The target was a DUF2188 domain-containing protein, or possibly one domain of it.

Target sequence: MLIRLQCEQRQWRVLHPDRPEPIEFRDGARAYDFAEALARLHFVDTGQRAAVRVEASGAYVEAVSYG

Starting nanobody, numbered sequentially along the chain: QVQLVESGGGLVQAGGSLRLSCAASGRRLIFYVVGWFRQAQGKEREFVATIEVLGGTTYYTNSVKGRFTISRDDATNTVYLQMNSLKPEDTAIYYCAAKDASDDTDYDDPDNYDYWGQGTQVTVSS

Predicted structure:
């Protein structure tokens, strides 16, 4: 499970494989906390690896992973 | 987008229990704050309970604390309201409602919720 966190035009977007539209936040900390919680709950519920990738300016980093 | 359908209402004697279900389709409830509201005849829709889908934090109106429990089951995409020690004043149409998880508006105001079920009648006889 890969959850993507993007920042564009001062708006933060969380992209989850099970939701076609992004979830939009004005606050990056709220966006990150939501993405992290989704990854953690997926691992807790299913035992499958989950991660948050932060994507900005054409680059990315895996911010956190579970499993 | 998300469609909500309530069930589990009915007629029950005072002191009895009911469990309401709010089944969601079209979208996963993990993306929504889910609340229960009720409307008694001749009154405005009032807040009953809310659950934050992530972390499971719950909020209740004072008149139902200790008697009602909101919960969720992600596997069945369903939110529940367990209603115990029912009183005649709990008689109302109960509505399930959802708002986007990114929405930071007050959880106890029905005007902040974007998606609503049709409602299920709960009648508590004395």
């Amino acid at each position: 499970m890969l959850i993507r966190l993007q920042c564009e035009q001062r708006q933060w977007r969380v992209l989850h494989p099970d939701r076609p539209e992004p979830i939009e936040f004005r606050d990056g900390a709220r966006a990150y906390d939501f993405a992290e919680a989704l990854a953690r709950l997926h691992f807790v519920d299913t035992g499958q690896r989950a991660a948050v990738r932060v994507e900005a300016s054409g680059a990315y980093v895996e911010a956190v992973s579970y499993g | 987008q998300v469609q909500l359908v309530e069930s589990g209402g009915g007629l029950v004697q005072a002191g009895g229990s009911l469990r309401l279900s709010c089944a969601a389709s079209g979208r996963r409830l993990i993306f929504y704050v889910v609340g229960w509201f009720r409307q008694a005849q001749g009154k405005e829709r009032e807040f009953v309970a809310t659950i934050e889908v992530l972390g499971g934090t719950t909020y209740y109106t004072n008149s139902v604390k200790g008697r009602f429990t909101i919960s969720r089951d992600d596997a069945t995409n369903t939110v529940y309201l367990q209603m115990n020690s029912l009183k005649p004043e709990d008689t109302a149409i109960y509505y399930c409602a959802a708002k986007d998880a990114s929405d930071d508006t007050d959880y106890d105001d029905p005007d902040n919720y974007d998606y609503w079920g049709q409602g299920t009648q709960v009648t508590v006889s004395s």

Every structure and every effect on binding described here came from computational prediction, not measurement.

## Design 1: Y32L

Tyr32, in the binder's CDR1, only grazed target Arg19 and Glu21. With leucine in its place, the nanobody was predicted to bind worse, and the replacement was dropped. No reliable pose emerged. Such slight contacts did not explain the loss, though the aromatic ring may have helped hold the loop in shape.

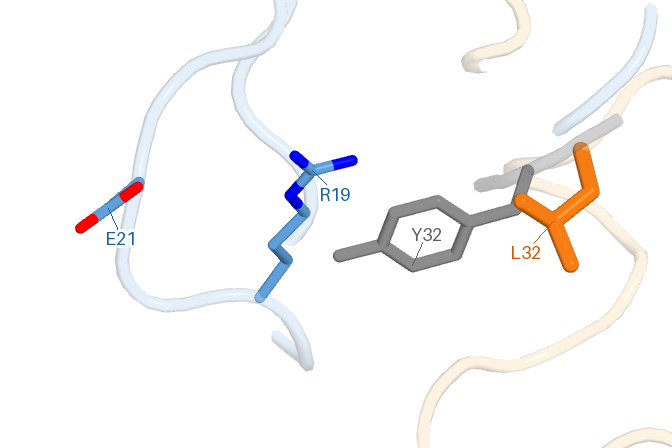
Y32L is shown beside target Arg19 and Glu21, with the old side chain in gray, the new one in orange and target residues in blue. Throughout, dashed lines are the polar contacts of just the one model drawn; the text follows the consensus of the predictions, so the two can differ.

## Design 2: D100E

Asp100 in CDR3 formed a salt bridge with Arg19 in a target loop. The glutamate variant underperformed the starting design in silico and could not be placed with confidence. Since the charge was preserved, the extra methylene may have put the carboxylate in an awkward position.

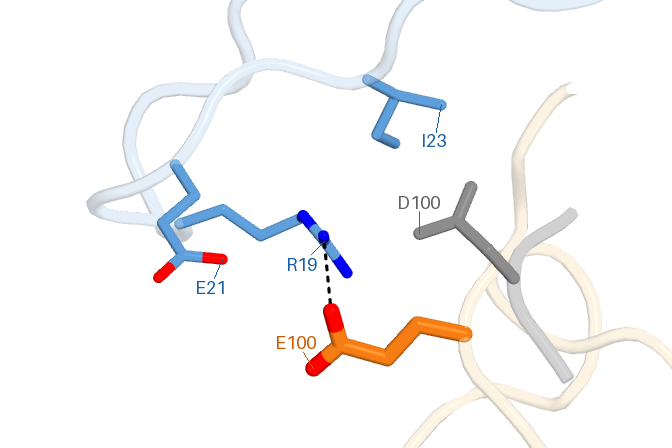
D100E is shown with target Arg19, Glu21 and Ile23.

## Design 3: R27Y+D100R+D104I

In CDR1, Arg27 lay against target Pro20 and paired with Glu21. In CDR3, Asp100 paired with target Arg19, and Asp104 brushed target Arg30. Predicted binding was worse with all three replaced, and the pose was uncertain. Removing the partners of two salt bridges and putting a positive charge near target Arg19 could each have hurt, but their effects were not separable.

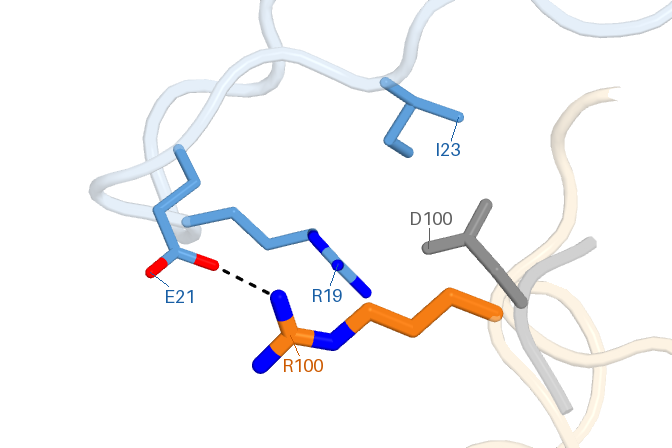
D100R is shown with target Arg19, Glu21 and Ile23.

## Design 4: I30S

The binder's Ile30, in CDR1, rested on Leu38 of the target helix. Serine here was predicted to bind worse and gave no dependable complex. A small hydroxyl side chain probably could not cover the leucine as the larger hydrocarbon had.

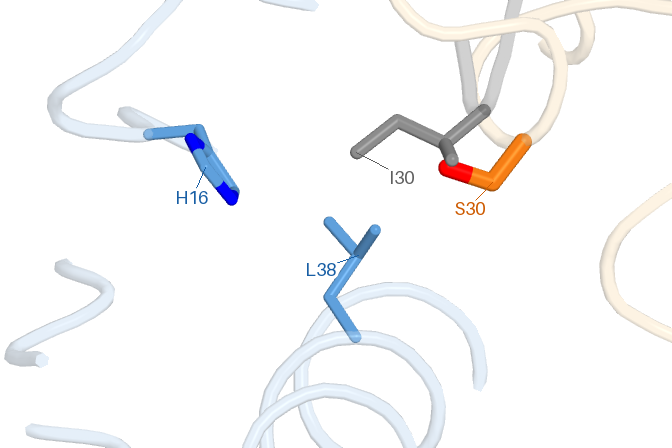
I30S is shown with target His16 and Leu38.

## Design 5: Y32K

Lysine replaced Tyr32, which lay at the fringe of target Arg19 and Glu21. This design underperformed in silico, with its position on the target unresolved. A positive charge near the glutamate apparently did not compensate for the lost ring, which, as with leucine, suggested a structural role for the tyrosine.

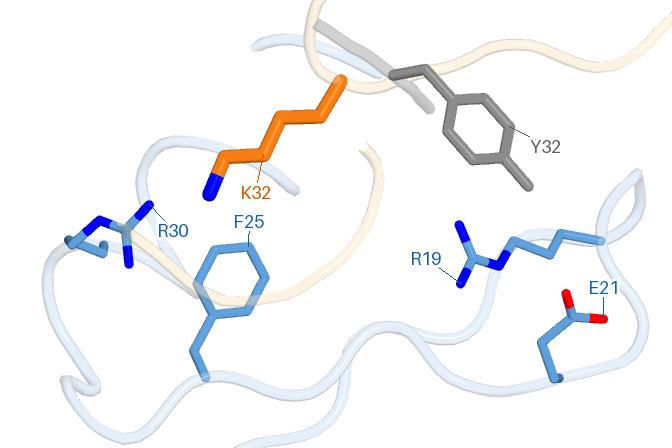
Y32K is overlaid on the earlier design's pose, with target Arg19, Glu21, Phe25 and Arg30.

## Design 6: S102E

Ser102 in CDR3 hydrogen-bonded to the backbone of target Glu24 and touched Phe25, both on a strand, while its own backbone bonded to target Arg30. The glutamate variant was predicted to bind worse. No trustworthy pose was found, perhaps because a long side chain did not fit so close to the target's backbone.

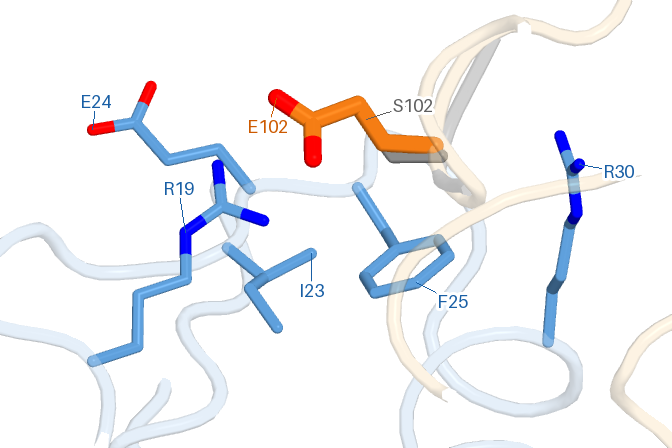
S102E is shown with target Arg19, Ile23, Glu24, Phe25 and Arg30.

## Design 7: S102R

The same serine, set among target Glu24, Phe25 and Arg30, became arginine. The result underperformed in silico and again lacked a credible pose. With both charges disfavored, size seemed the likelier problem. The starting nanobody remained the working design.

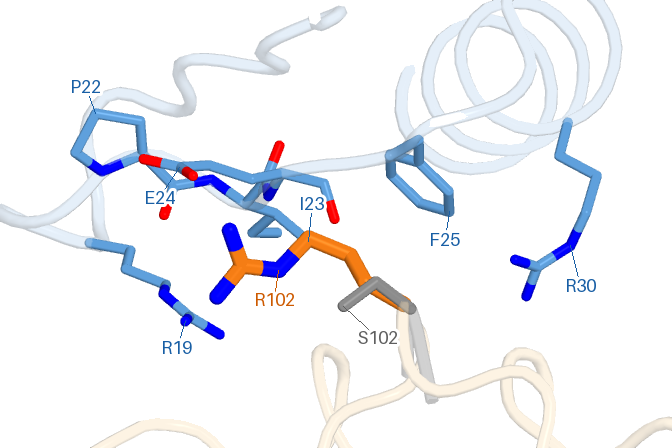
S102R is overlaid on the earlier design's pose, with target Arg19, Pro22, Ile23, Glu24, Phe25 and Arg30.

## Design 8: L54I

Leu54 in CDR2 lay across Phe34, Ala37 and Leu38 of the target helix. With isoleucine, the nanobody was predicted to bind better, and it became the working design.

Ile54 contacted target Asp33 and Phe34. Elsewhere, binder Arg28 came to rest against target Asp18, and binder Phe31 lost contact with target Phe34. Branching closer to the backbone may have seated the nanobody a little differently, although the contacts did not clearly account for the gain.

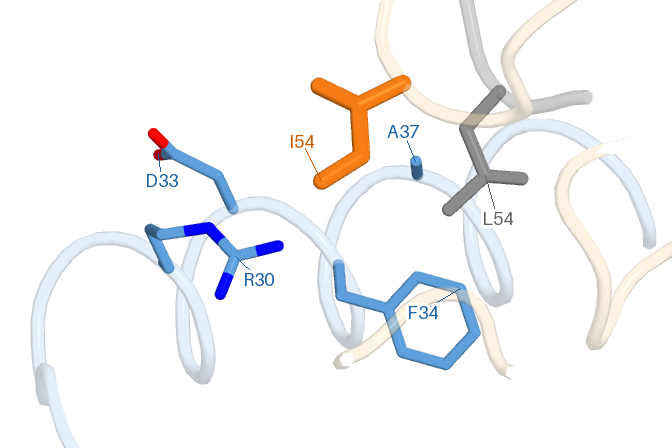
L54I is shown with the old binder overlaid on the new pose, beside target Arg30, Asp33, Phe34 and Ala37.

## Design 9: R27W+F31Y+S102I

Arg27 paired with target Glu21, while Phe31 in CDR1 nestled among target His16, Asp18, Arg19, Ile23 and Leu38. Ser102 sat against target Glu24, Phe25 and Arg30. The triple replacement was predicted to bind far worse than the working design, and no convincing complex formed. A lost salt bridge, a hydroxyl added in a snug site and extra bulk at position 102 were all plausible causes, none of them isolated here.

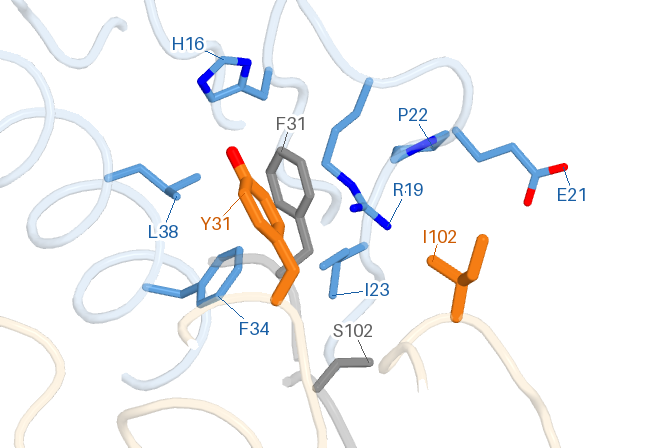
F31Y and S102I are shown with target His16, Arg19, Glu21, Pro22, Ile23, Phe34 and Leu38.

## Design 10: F31K

Phe31, whose ring spanned target loop residues His16, Asp18 and Arg19 as well as Ile23 and Leu38, was changed to lysine alone. This variant underperformed by a wide margin in silico and had no reliable pose. Despite the nearby aspartate, a flexible charged chain was probably a poor substitute for a flat, nonpolar ring.

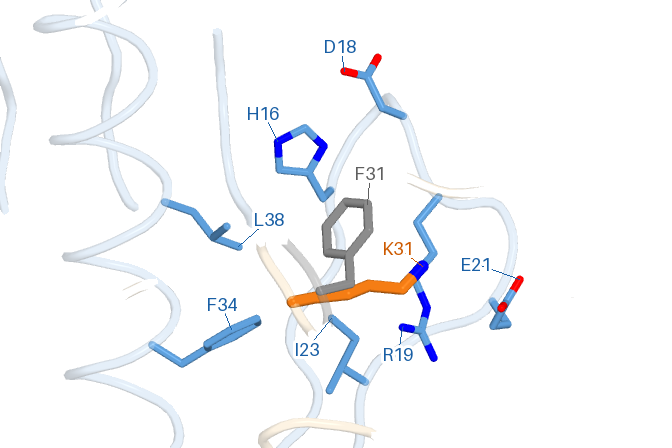
F31K is overlaid on the earlier design's pose, with target His16, Asp18, Arg19, Glu21, Ile23, Phe34 and Leu38.

## Design 11: D111N

Asp111 in CDR3 had no persistent contact with the target. Predicted binding was essentially unchanged with asparagine, and the replacement was not kept. Asn111 also stayed clear of the target, so the charge at this position seemed to matter little.

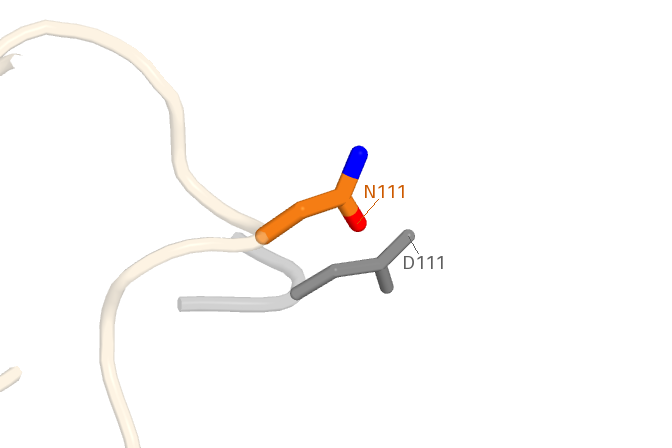
D111N is shown with no target residue near enough to draw.

## Design 12: V33T+I54L+S102G

The binder's Val33, in CDR1, made no lasting target contact. Ile54 touched target Asp33 and Phe34, and Ser102 engaged target Glu24, Phe25 and Arg30. This combination greatly outperformed the working design in silico, and all three replacements were carried forward.

Thr33 remained out of contact. The restored Leu54 covered target Phe34, Ala37, Leu38 and now Leu41. Gly102 kept the backbone hydrogen bond to target Arg30 but gave up the contacts with Glu24 and Phe25. Binder Arg28 lost its packing and salt bridge with target Asp18, and framework Asp74 was no longer close to the like-charged target Asp45.

Because the starting nanobody already had leucine at position 54, the gain probably depended on V33T, S102G or both. Glycine may have let CDR3 settle more comfortably, consistent with the poor showing of larger residues there, but it was never tested alone.

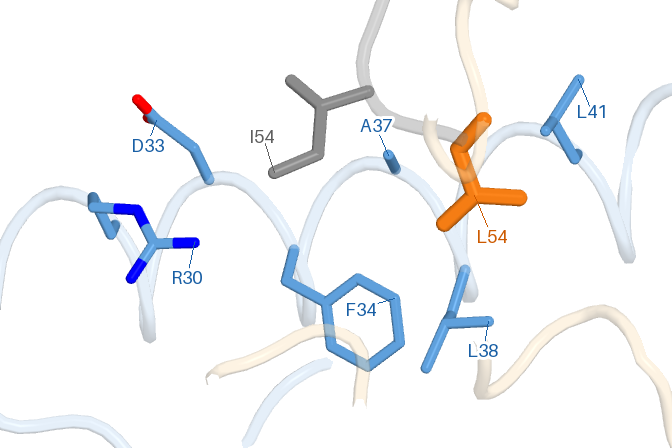
I54L is shown with target Arg30, Asp33, Phe34, Ala37, Leu38 and Leu41.

## Design 13: G55S

Gly55 followed Leu54 in CDR2 and did not consistently touch the target. The serine variant was predicted to bind better and took over as the working design.

Ser55 made no steady contact either. The salt bridge between binder Arg28 and target Asp18 returned, but binder Asp74 again approached target Asp45, and binder Val53 lost its contact with target Phe34. The benefit was presumably indirect, perhaps from serine restricting the loop's flexibility.

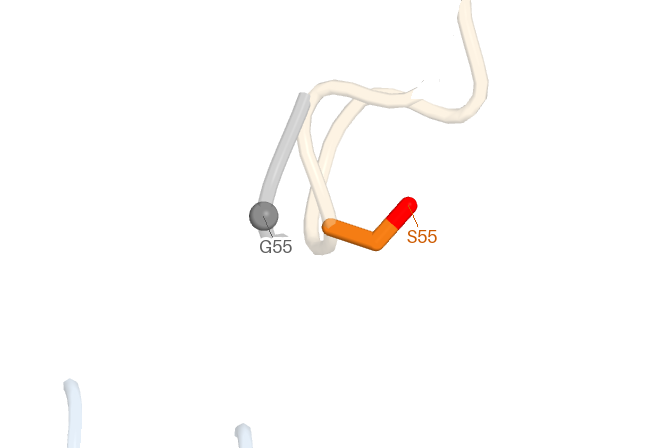
G55S is shown with no target residue within drawing range.

## Design 14: R27S+F31I+Y32F

All three replacements fell in CDR1. Arg27 had contacted target Pro20 and Glu21, Phe31 had filled the site between the target's His16 loop, Ile23 and Leu38, and Tyr32 had skimmed target Arg19 and Glu21. Predicted binding was much worse, and the design was set aside.

The nanobody shifted on the target. Ser27 and Phe32 had no stable contacts, and Ile31 reached only target Phe34 and Leu38. Binder Glu52 gained a salt bridge with target Arg30, while binder Asp103 touched target Phe25 and made a backbone-to-backbone hydrogen bond with Glu24. Binder Asp74 moved away from target Asp45, but binder Arg28 and Leu54 lost target Asp18 and Leu38, respectively. The new interactions apparently could not offset CDR1's release of the target loop, though no one replacement could be blamed.

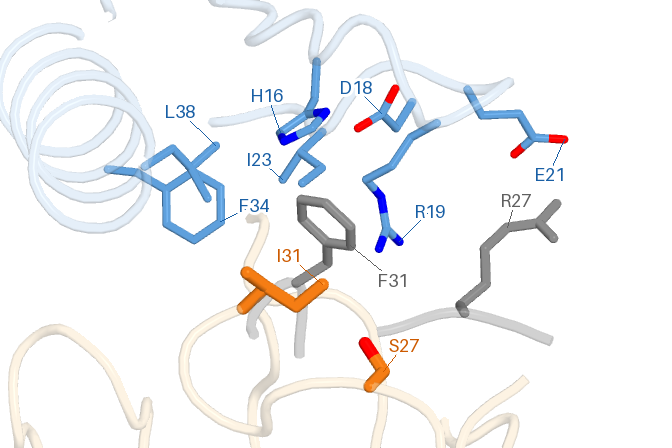
F31I and R27S are shown with target His16, Asp18, Arg19, Glu21, Ile23, Phe34 and Leu38.

## Design 15: F31N

Asparagine replaced Phe31, the ring lodged against target His16, Asp18, Arg19, Ile23 and Leu38. In silico, the variant badly underperformed the working design. Its pose was unreliable, probably because a short polar amide left much of the site empty.

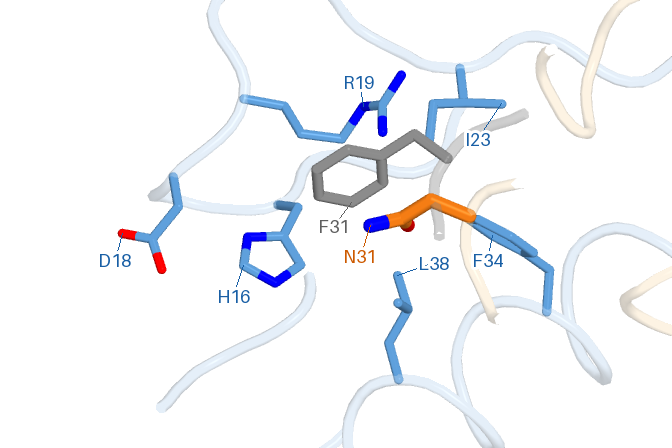
F31N is shown with target His16, Asp18, Arg19, Ile23, Phe34 and Leu38.

## Design 16: Y32E

Tyr32, still only marginally touching target Arg19 and Glu21, became glutamate. This nanobody was predicted to bind far worse and could not be placed confidently. Repulsion from target Glu21 may have contributed, but leucine and lysine had also been unfavorable, so loss of the aromatic side chain was the more general explanation.

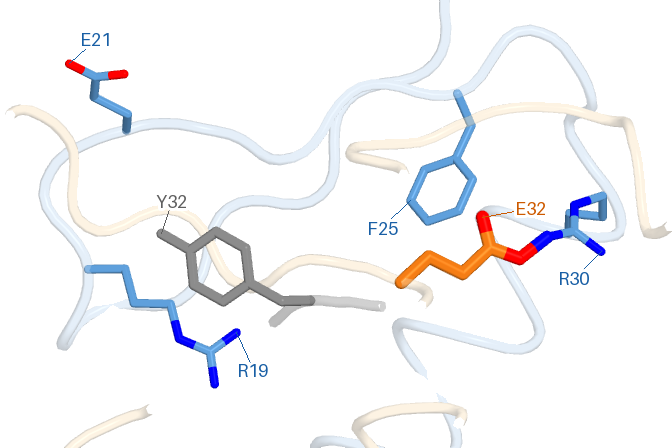
Y32E is shown with target Arg19, Glu21, Phe25 and Arg30.

## Design 17: F31Q

Glutamine took the place of Phe31 between the target's His16 loop, Ile23 and Leu38. The design heavily underperformed in silico, without a dependable pose. The longer amide did not rescue the site, suggesting that it needed the ring's broad nonpolar face as well as its reach.

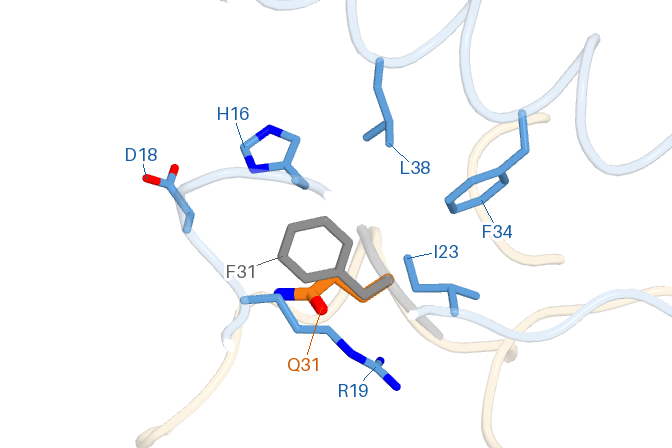
F31Q is overlaid on the earlier design's pose, with target His16, Asp18, Arg19, Ile23, Phe34 and Leu38.

## What the predictions favored

Design 13 was the best overall. It differed from the starting nanobody by V33T+G55S+S102G, had a confidently modelled interface and was predicted to bind far better.

Final sequence: QVQLVESGGGLVQAGGSLRLSCAASGRRLIFYTVGWFRQAQGKEREFVATIEVLSGTTYYTNSVKGRFTISRDDATNTVYLQMNSLKPEDTAIYYCAAKDAGDDTDYDDPDNYDYWGQGTQVTVSS

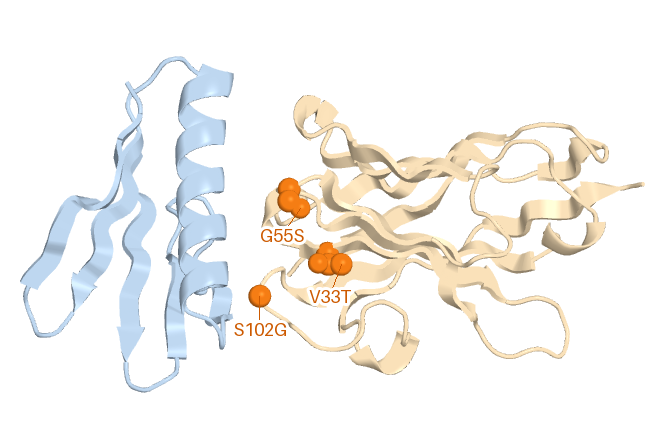
The final complex is shown with the target in pale blue, the binder in pale orange and side chains that differ from the start as orange spheres.

The predictions favored a hydrophobic core, with binder Phe31 between the target's loop and helix, and binder Ile30, Leu54 and Ala101 covering target Phe34, Ala37, Leu38 and Leu41 between them. Position 54 accepted either leucine or isoleucine, whereas no design that replaced Phe31 held up.

Complementary charges surrounded this core. Binder Arg27 and Arg28 paired with target Glu21 and Asp18, and binder Asp100 and Asp104 with target Arg19 and Arg26. Of these, only Asp100 was replaced alone, and even glutamate was disfavored. The backbones of binder Ala101 and Gly102 hydrogen-bonded to target Arg30, and position 102 appeared to need a very small residue. Away from direct contact, serine was preferred to glycine at binder position 55, while Thr33 was supported only as part of a combination.

On this computed evidence, the changes to avoid in the binder were polar or charged residues at position 31, a small polar residue at 30, nonaromatic residues at 32, a longer side chain at 100 and bulk at 102.